# A nanobody against the ClpS core domain of Micromonosporaceae

A tryptophan in a surface loop of the target is the landmark of this site, lying against side chains from both CDR1 and CDR3 of the starting nanobody. Around it are a second tryptophan on a strand, a loop bearing acidic residues, and one face of a helix. The target is an adaptor protein ClpS core domain-containing protein from Micromonosporaceae, and the sequence shown may be just one domain of it. All structures and binding effects described here come from computation, and none has been measured at the bench.

Target sequence: MTIVWDDPVNLMSYVTWVFQKLFGYSKEKAEQLMMDVHTKGKAVVSTGARERMEMDANQLHGYGLWATVDRA

Starting nanobody (VHH, 125 residues): QVQLQESGGGLVQPGGSLRLSCAASGLDISYYLMGWFRQAPGKEREFVAMITSRGSYADYADSVKGRFTISRDNGKNTVYLQMDSLKPEDTAVYYCAALNRRAYNYRTPSSYDSWGQGTQVTVSS

Modelled complex:
């Protein structure tokens, strides 16, 4: 899993946009994930093989988001 | 220059409590995921707890869940570790640390860029 963590800097609309851009999600799904980050402190934003999850985390880092990879 | 400064360690009886503090300077911790680690003699530094930059989520090592609580006060630029129901197995030097922005794993010491000097916690035995 790739997990995005809450931070105090990035606007909610920016986070939503990043999820749509990187993962091709609908606005509704991207907004739900963004709300999980904001309200629950984290969201699982993608799943898959470790190498793909590390690539996803790396791309998220490039947009200034906190992202880690966890097995499950 | 970044400095993390732990305090609050000491000698305590089993079942006792301690509260560790980690005061930061040269770093605004409100932008960082922060962690606590510990190292007992002859052992590797191990993960204890992590807290998100706003304090909205915390994670713990299984061995300390339900006994330890990580918290933060971003206004004081300080992270805390409340340690209750202490056991002899908790005896170690405790370190606070700031996670690297590009880290993939917050449980691994090599993922942390900034470290404190450590504070000794000894649970009597």
């Amino acid at each position: 899993m790739t997990i995005v963590w809450d931070d105090p800097v990035n606007l909610m609309s920016y986070v939503t946009w990043v999820f749509q851009k990187l993962f091709g999600y609908s606005k509704e799904k991207a907004e739900q994930l963004m709300m999980d980050v904001h309200t629950k402190g984290k969201a699982v934003v993608s799943t898959g093989a470790r190498e793909r999850m590390e690539m996803d985390a790396n791309q998220l880092h490039g947009y200034g988001l906190w992202a880690t990879v966890d097995r499950a | 220059q970044v400095q993390l400064q732990e305090s609050g360690g000491g000698l305590v009886q089993p079942g006792g409590s301690l509260r560790l503090s980690c005061a930061a300077s040269g770093l605004d911790i409100s932008y960082y995921l922060m962690g606590w680690f510990r190292q007992a003699p002859g052992k590797e530094r191990e993960f204890v707890a992590m807290i998100t930059s706003r304090g909205s989520y915390a994670d713990y090592a299984d061995s300390v869940k339900g006994r330890f609580t990580i918290s933060r006060d971003n206004g004081k630029n300080t992270v805390y570790l409340q340690m209750d129901s202490l056991k002899p197995e908790d005896t170690a030097v405790y370190y606070c640390a700031a996670l690297n922005r590009r880290a993939y794993n917050y449980r691994t010491p090599s993922s942390y860029d900034s470290w404190g000097q450590g504070t000794q916690v000894t649970v009597s035995s």

Numbering runs sequentially along each chain and follows no antibody scheme. The loop tryptophan is target Trp66 and the strand tryptophan is target Trp5. Every change is in the nanobody. Each variant is built on, and compared with, the parent sequence, meaning the best design up to that point.

## CDR2 and CDR3 at the acidic loop, strands and helix

Ser53Tyr + Arg102Lys is predicted to impair binding. In the parent sequence, Ser53 of CDR2 hydrogen-bonds to the backbone of target Asp6, and Arg102 of CDR3 rests against target His61. The variant cannot be placed on the target with confidence, so its contacts are unknown. A tyrosine may be too bulky for a spot so close to the target backbone, but the lysine could equally be responsible.

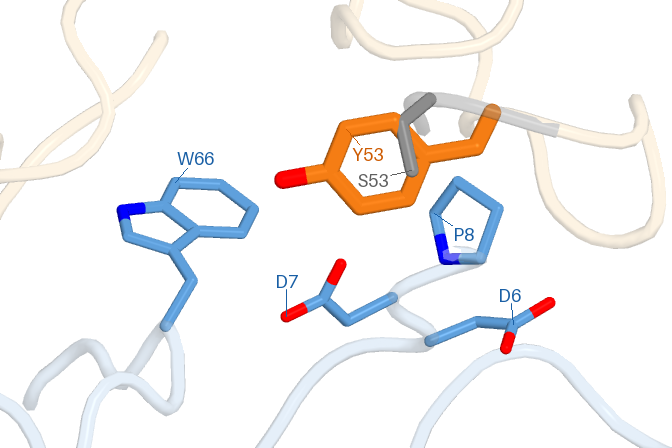
Ser53Tyr beside target Asp6, Asp7, Pro8 and Trp66, with the old side chain in gray, the new one in orange and target residues in blue. Each close-up shows one of several predicted models, with close polar atoms joined by dashes; the description keeps to bonds found in a majority of the models.

Arg54Lys keeps a positive charge in CDR2 and is predicted to impair binding. Arg54 forms a salt bridge with target Asp6, packs against Asp6 and Pro8, and hydrogen-bonds to the backbone of His38. No reliable complex emerges with lysine. Charge alone is probably insufficient here: arginine's flat guanidinium group can donate hydrogen bonds in several directions, which a shorter side chain ending in one amine does less well.

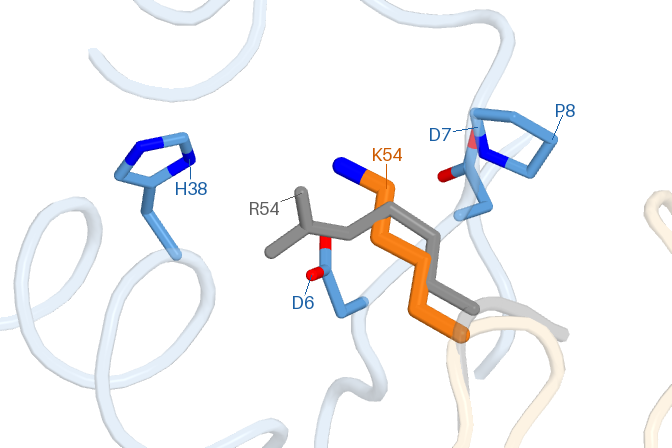
Arg54Lys with target Asp6, Asp7, Pro8 and His38.

The CDR3 pair Leu99Ile + Tyr104His is also predicted to impair binding. Leu99 lies on target Trp66. Tyr104 covers Glu54, Ala57 and His61 of the target helix, while its backbone hydrogen-bonds to that of Val69. The variant's position is uncertain, and either isoleucine's branching near the backbone or histidine's greater polarity might account for the loss.

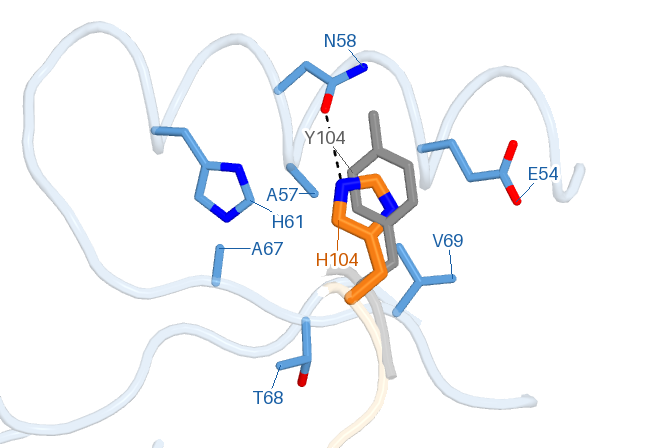
Tyr104His with target Glu54, Ala57, His61 and Val69.

With Tyr57Thr + Arg102Asp, the prediction is impaired binding. Tyr57 of CDR2 packs against target Trp5 and Lys42 and hydrogen-bonds to Lys42. Threonine is likely too short to do the same, and aspartate reverses the charge next to target His61. Without a dependable model of the complex, the two effects cannot be told apart.

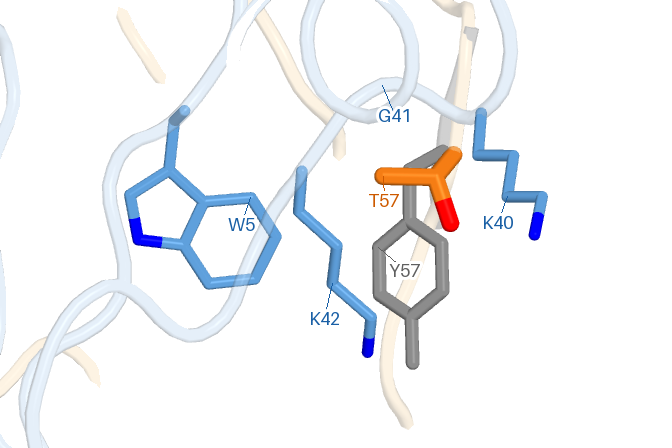
Tyr57Thr with target Trp5, Lys40, Gly41 and Lys42.

Tyr57Phe on its own is predicted to impair binding. It keeps the ring that lies against target Trp5 and Lys42 and removes only the hydroxyl, yet no convincing binding mode is found. This suggests that the hydrogen bond to Lys42 matters and that an aromatic ring is not enough.

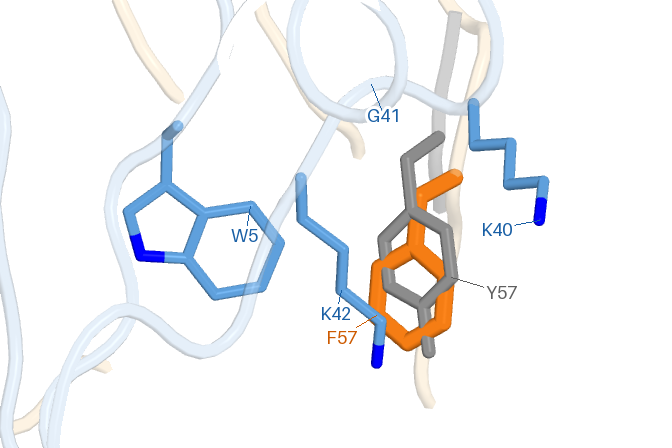
Tyr57Phe with target Trp5, Lys40, Gly41 and Lys42.

## CDR3 beside target Trp5 and Val69

Tyr106Val is predicted to improve binding. Both side chains pack against target Trp5. Elsewhere, Tyr57 gains contact with target Gly41, while Tyr31 loses its backbone hydrogen bond to Trp66, Arg54 stops packing on Asp6 but keeps the salt bridge, and Tyr104 loses contact with Glu54. These shifts do not clearly explain the gain, though a compact hydrophobic group may fit beside Trp5 more easily than a large ring. Val106 joins the parent sequence.

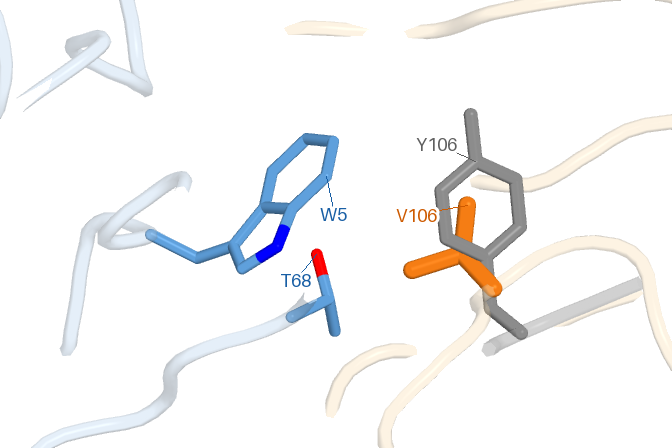
Tyr106Val with target Trp5 and Thr68.

Tyr104Phe is predicted to leave binding about the same. Phenylalanine keeps the packing on target Ala57 and His61 and the backbone hydrogen bond with Val69, and it also touches Asn58. The hydroxyl therefore seems dispensable here, unlike that of Tyr57. The parent sequence keeps its tyrosine.

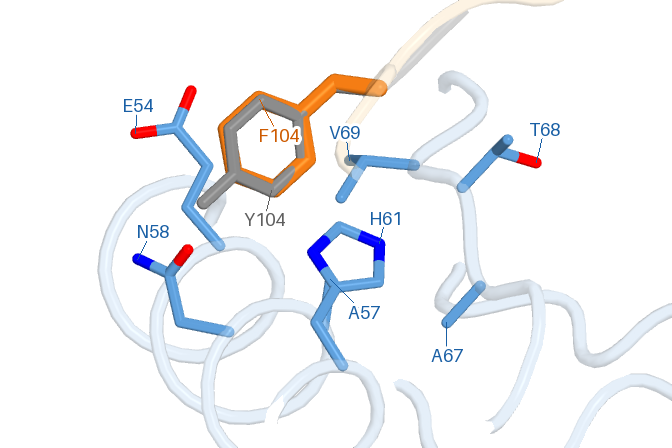
Tyr104Phe with target Ala57, Asn58, His61 and Val69.

For Arg54Lys + Tyr104Asn, binding is predicted to be severely impaired. The pair replaces the arginine that links target Asp6 and His38, along with the ring that covers Ala57 and His61, and the resulting complex is too uncertain to interpret. Arg54Lys alone was less damaging in an earlier parent sequence, which hints that a small polar residue at 104 adds to the cost.

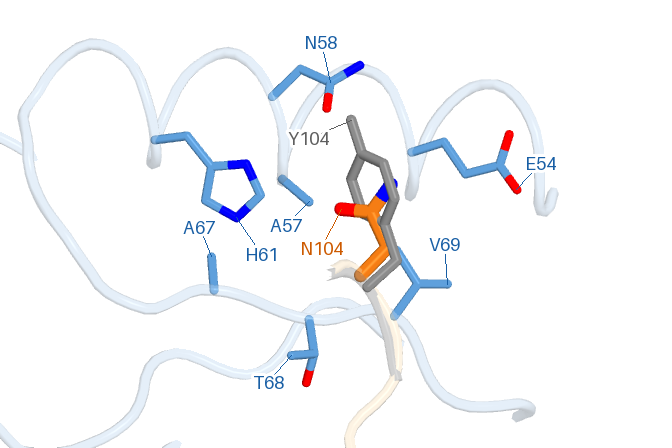
Tyr104Asn with target Ala57, Asn58, His61 and Val69.

## Between the target's tryptophans and along the rim

Leu33His + Arg102Tyr is predicted to impair binding. Histidine at CDR1 position 33 still touches target Trp5 and Trp66, and Tyr102 still touches His61. Arg54 gains packing on target Asp6 and another hydrogen bond to His38, and Arg101 gains a salt bridge with Asp7, but Tyr32 comes away from Trp66. A polar ring between the tryptophans may cost more than the new polar contacts return, although the change at 102 could also contribute.

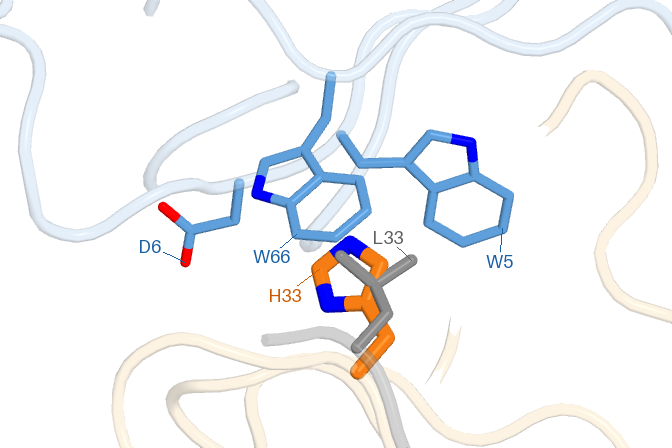
Leu33His with target Trp5, Asp6 and Trp66.

Ser53Lys + Leu99Phe is predicted to impair binding greatly. In the current parent sequence, Ser53 only grazes target Asp6, Asp7 and Pro8, and Leu99 packs on Trp66. Lysine might seem a good match for the aspartates, and phenylalanine for the tryptophan, but the variant yields no trustworthy placement. Both changes add bulk, so crowding at either position is a possible cause.

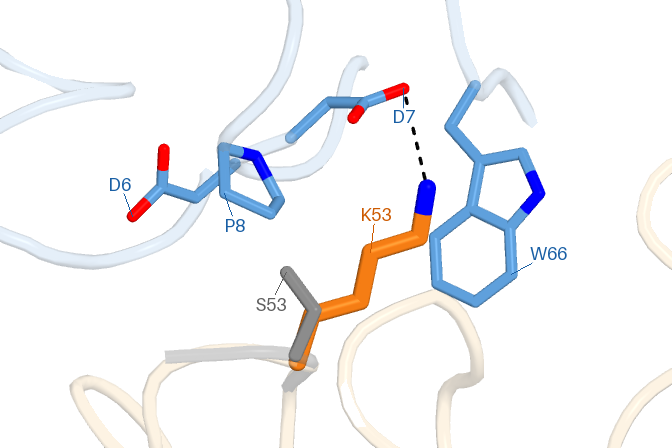
Ser53Lys with target Asp6, Asp7, Pro8 and Trp66.

Leu33Met + Tyr104Leu is predicted to improve binding. Met33 touches target Trp5 and Trp66, as leucine did. Leu104 keeps the backbone hydrogen bond with target Val69 but packs on Glu54 in place of Ala57 and His61, and Arg54 adds a further hydrogen bond to His38. Flexible methionine may settle better between the tryptophans, or leucine may sit better against the helix. Neither change is tested alone, so the credit belongs to the pair, and both are carried forward.

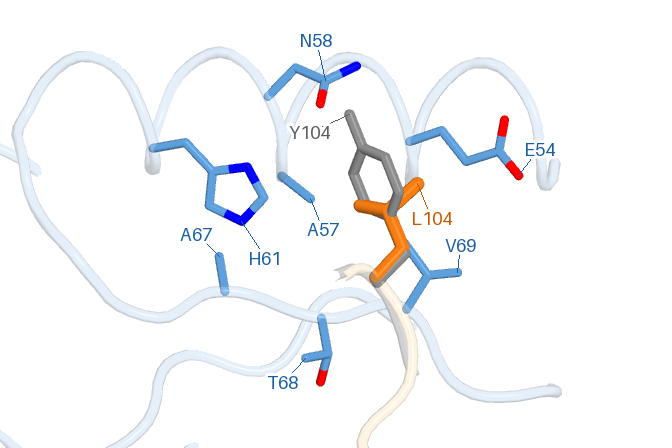
Tyr104Leu with target Glu54, Ala57, His61 and Val69.

The CDR2 change Ser56Asp is predicted to impair binding. Ser56 hydrogen-bonds to target Asp6 in the parent sequence. Aspartate packs against Asp6 and Gly41, but loses that bond and puts a negative charge close to another. Arg54 also loses contact with target Pro8, while Arg101 gains a salt bridge with Asp7. Repulsion from Asp6, together with the lost hydrogen bond, is the likely explanation.

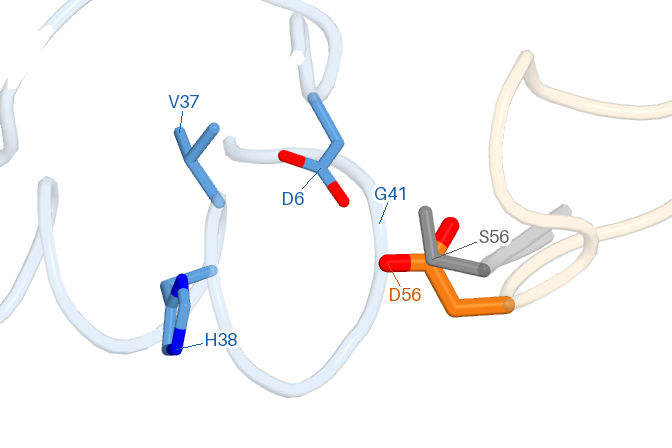
Ser56Asp with target Asp6, Val37, His38 and Gly41.

## CDR1 and CDR3 around target Trp66

Arg101Phe is predicted to improve binding. Arg101 of CDR3 packs on target Trp66 and hydrogen-bonds to the backbone of Gly64. Phenylalanine gives up that bond and lies across His61, Gly64, Leu65 and Trp66. This patch may prefer a nonpolar neighbor to a charged group, which is costly to shield from water. Phe101 becomes part of the parent sequence.

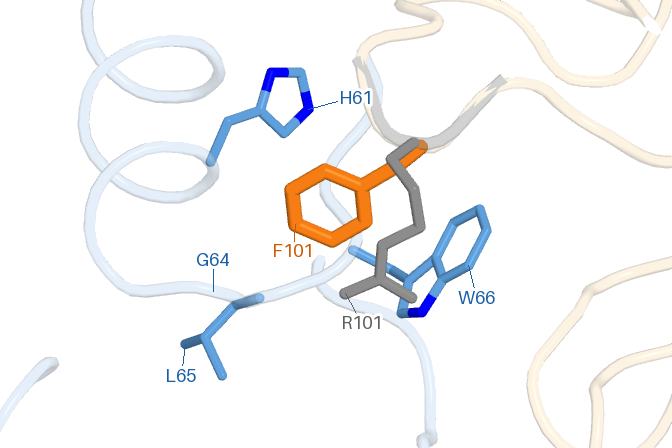
Arg101Phe with target His61, Gly64, Leu65 and Trp66.

Little change in binding is predicted for Tyr31Leu. Tyr31 of CDR1 packs on target Pro8 and Val9, whereas leucine only brushes these residues and Trp66. Arg54 also loses its additional hydrogen bond to target His38. Close packing at this edge appears to contribute little, and Tyr31 stays.

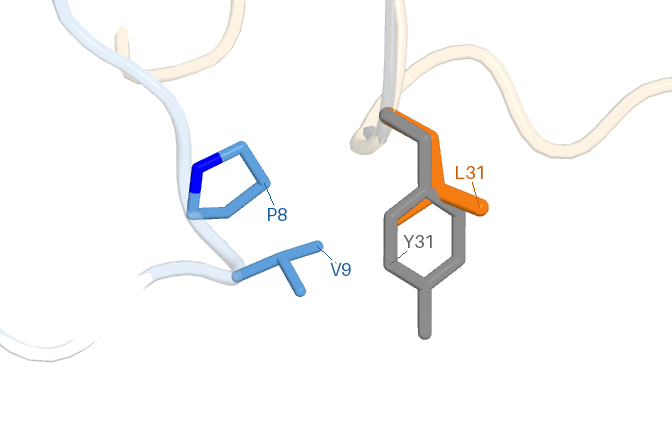
Tyr31Leu with target Pro8 and Val9.

Met33Phe is predicted to impair binding sharply. The ring still touches target Trp5 and Trp66, and Ser53 gains contact with Pro8, but Tyr32 loses its packing on Trp66 and Met50 of CDR2 loses its packing on Trp5. A rigid ring probably wedges these neighbors away from the tryptophans. Tyr32 lost the same contact in the variant with histidine at 33.

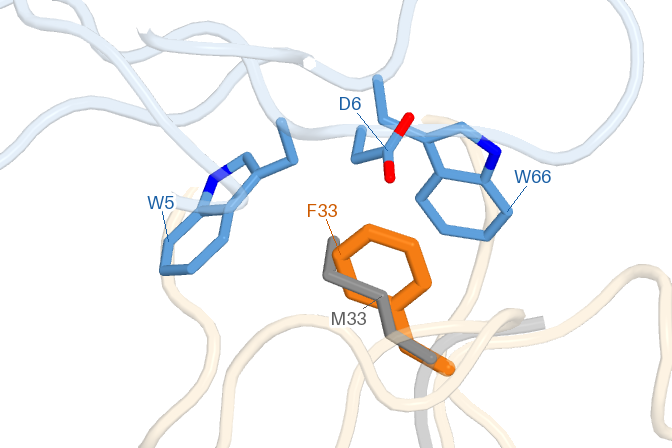
Met33Phe with target Trp5, Asp6 and Trp66.

A large impairment of binding is likewise predicted for Met33Pro. Proline touches target Trp66 but no longer reaches Trp5, and Arg54 loses its additional hydrogen bond to His38. The short side chain likely leaves a gap, and its constrained backbone may distort the end of CDR1. Met33 remains in the parent sequence.

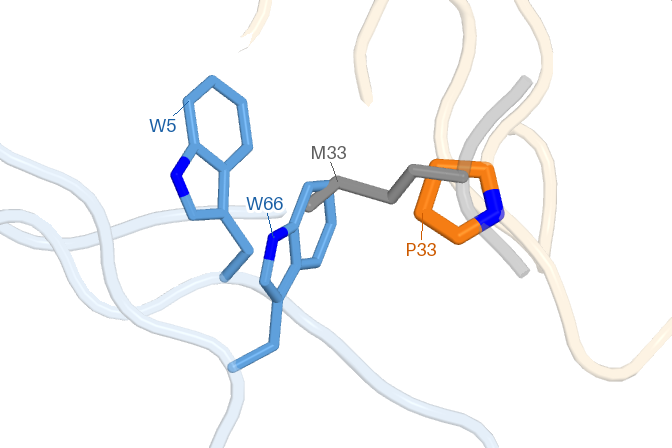
Met33Pro with target Trp5 and Trp66.

Tyr32Trp is predicted to make no appreciable difference to binding. Either ring packs on target Trp66, and the larger one finds no new partner. Arg54 again loses its additional hydrogen bond to target His38, which appears to matter little by itself. Tyr32 is retained.

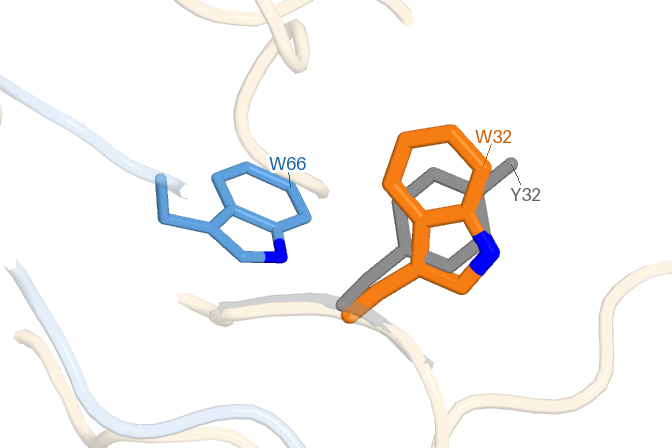
Tyr32Trp with target Trp66.

With Phe101Pro, predicted binding stays roughly level. Proline keeps the contact with target Trp66 but not those with His61, Gly64 and Leu65, and the additional bond from Arg54 to His38 is lost. Phenylalanine's wider footprint is thus an unlikely explanation for its advantage over arginine. Having a nonpolar residue against Trp66 in place of a charged one fits both results better. The parent sequence keeps Phe101.

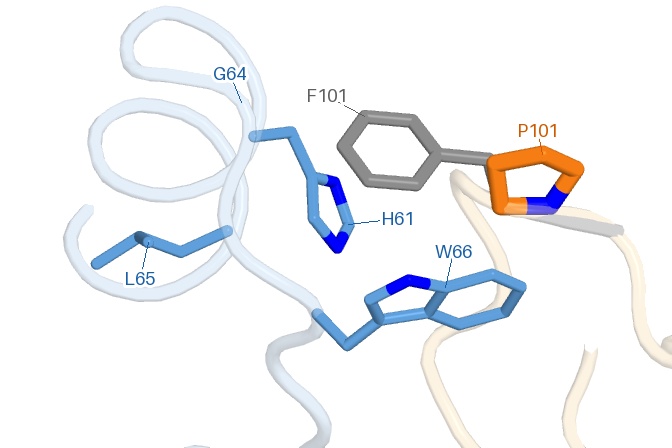
Phe101Pro with target His61, Gly64, Leu65 and Trp66.

## The complete interface

The best design overall carries Leu33Met + Arg101Phe + Tyr104Leu + Tyr106Val. It is predicted to bind far better than the starting nanobody, although confidence in its modelled interface is only moderate.

Final nanobody: QVQLQESGGGLVQPGGSLRLSCAASGLDISYYMMGWFRQAPGKEREFVAMITSRGSYADYADSVKGRFTISRDNGKNTVYLQMDSLKPEDTAVYYCAALNFRALNVRTPSSYDSWGQGTQVTVSS

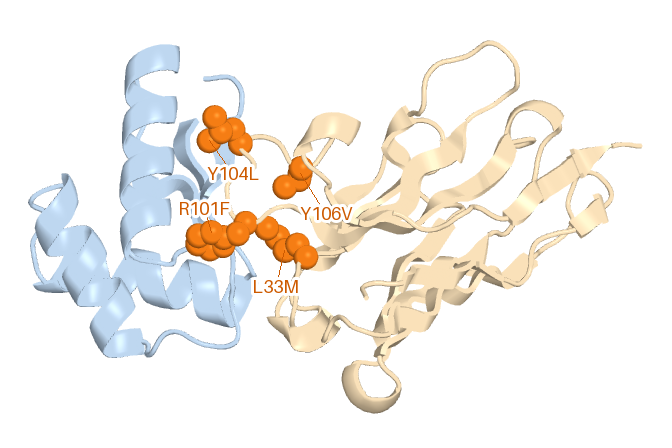
The whole final complex, with the target in pale blue, the nanobody in pale orange and the side chains that differ from the start as orange spheres.

## What the target wants from a binder

The predictions favor a well-fitted, largely nonpolar cover over the target's two tryptophans. Nanobody Met50, Thr52, Tyr57 and Val106 lie on Trp5, while Tyr32, Leu99 and Phe101 lie on Trp66. Position 33 touches both and does best with a flexible aliphatic side chain such as methionine or leucine. Phenylalanine and proline are strongly disfavored there, and histidine is suspect.

In CDR3, the predictions favor compact valine over tyrosine at 106 and a nonpolar residue at 101, where phenylalanine and proline perform similarly. Position 104 pairs its backbone with target Val69 and accepts tyrosine, phenylalanine or, alongside Met33, leucine. Histidine and asparagine at that position appear only in paired changes that fare worse.

The polar contacts in CDR2 look more specific. The predictions favor arginine at 54 for target Asp6 and His38, tyrosine with its hydroxyl at 57 for Lys42, and serine at 56, where a negative charge next to Asp6 is best avoided. Keeping Ser53, Leu99 and Arg102 is the cautious choice, although their replacements are tested only in pairs. CDR1 positions 31 and 32 offer more freedom, tolerating leucine and tryptophan respectively with little change in predicted binding.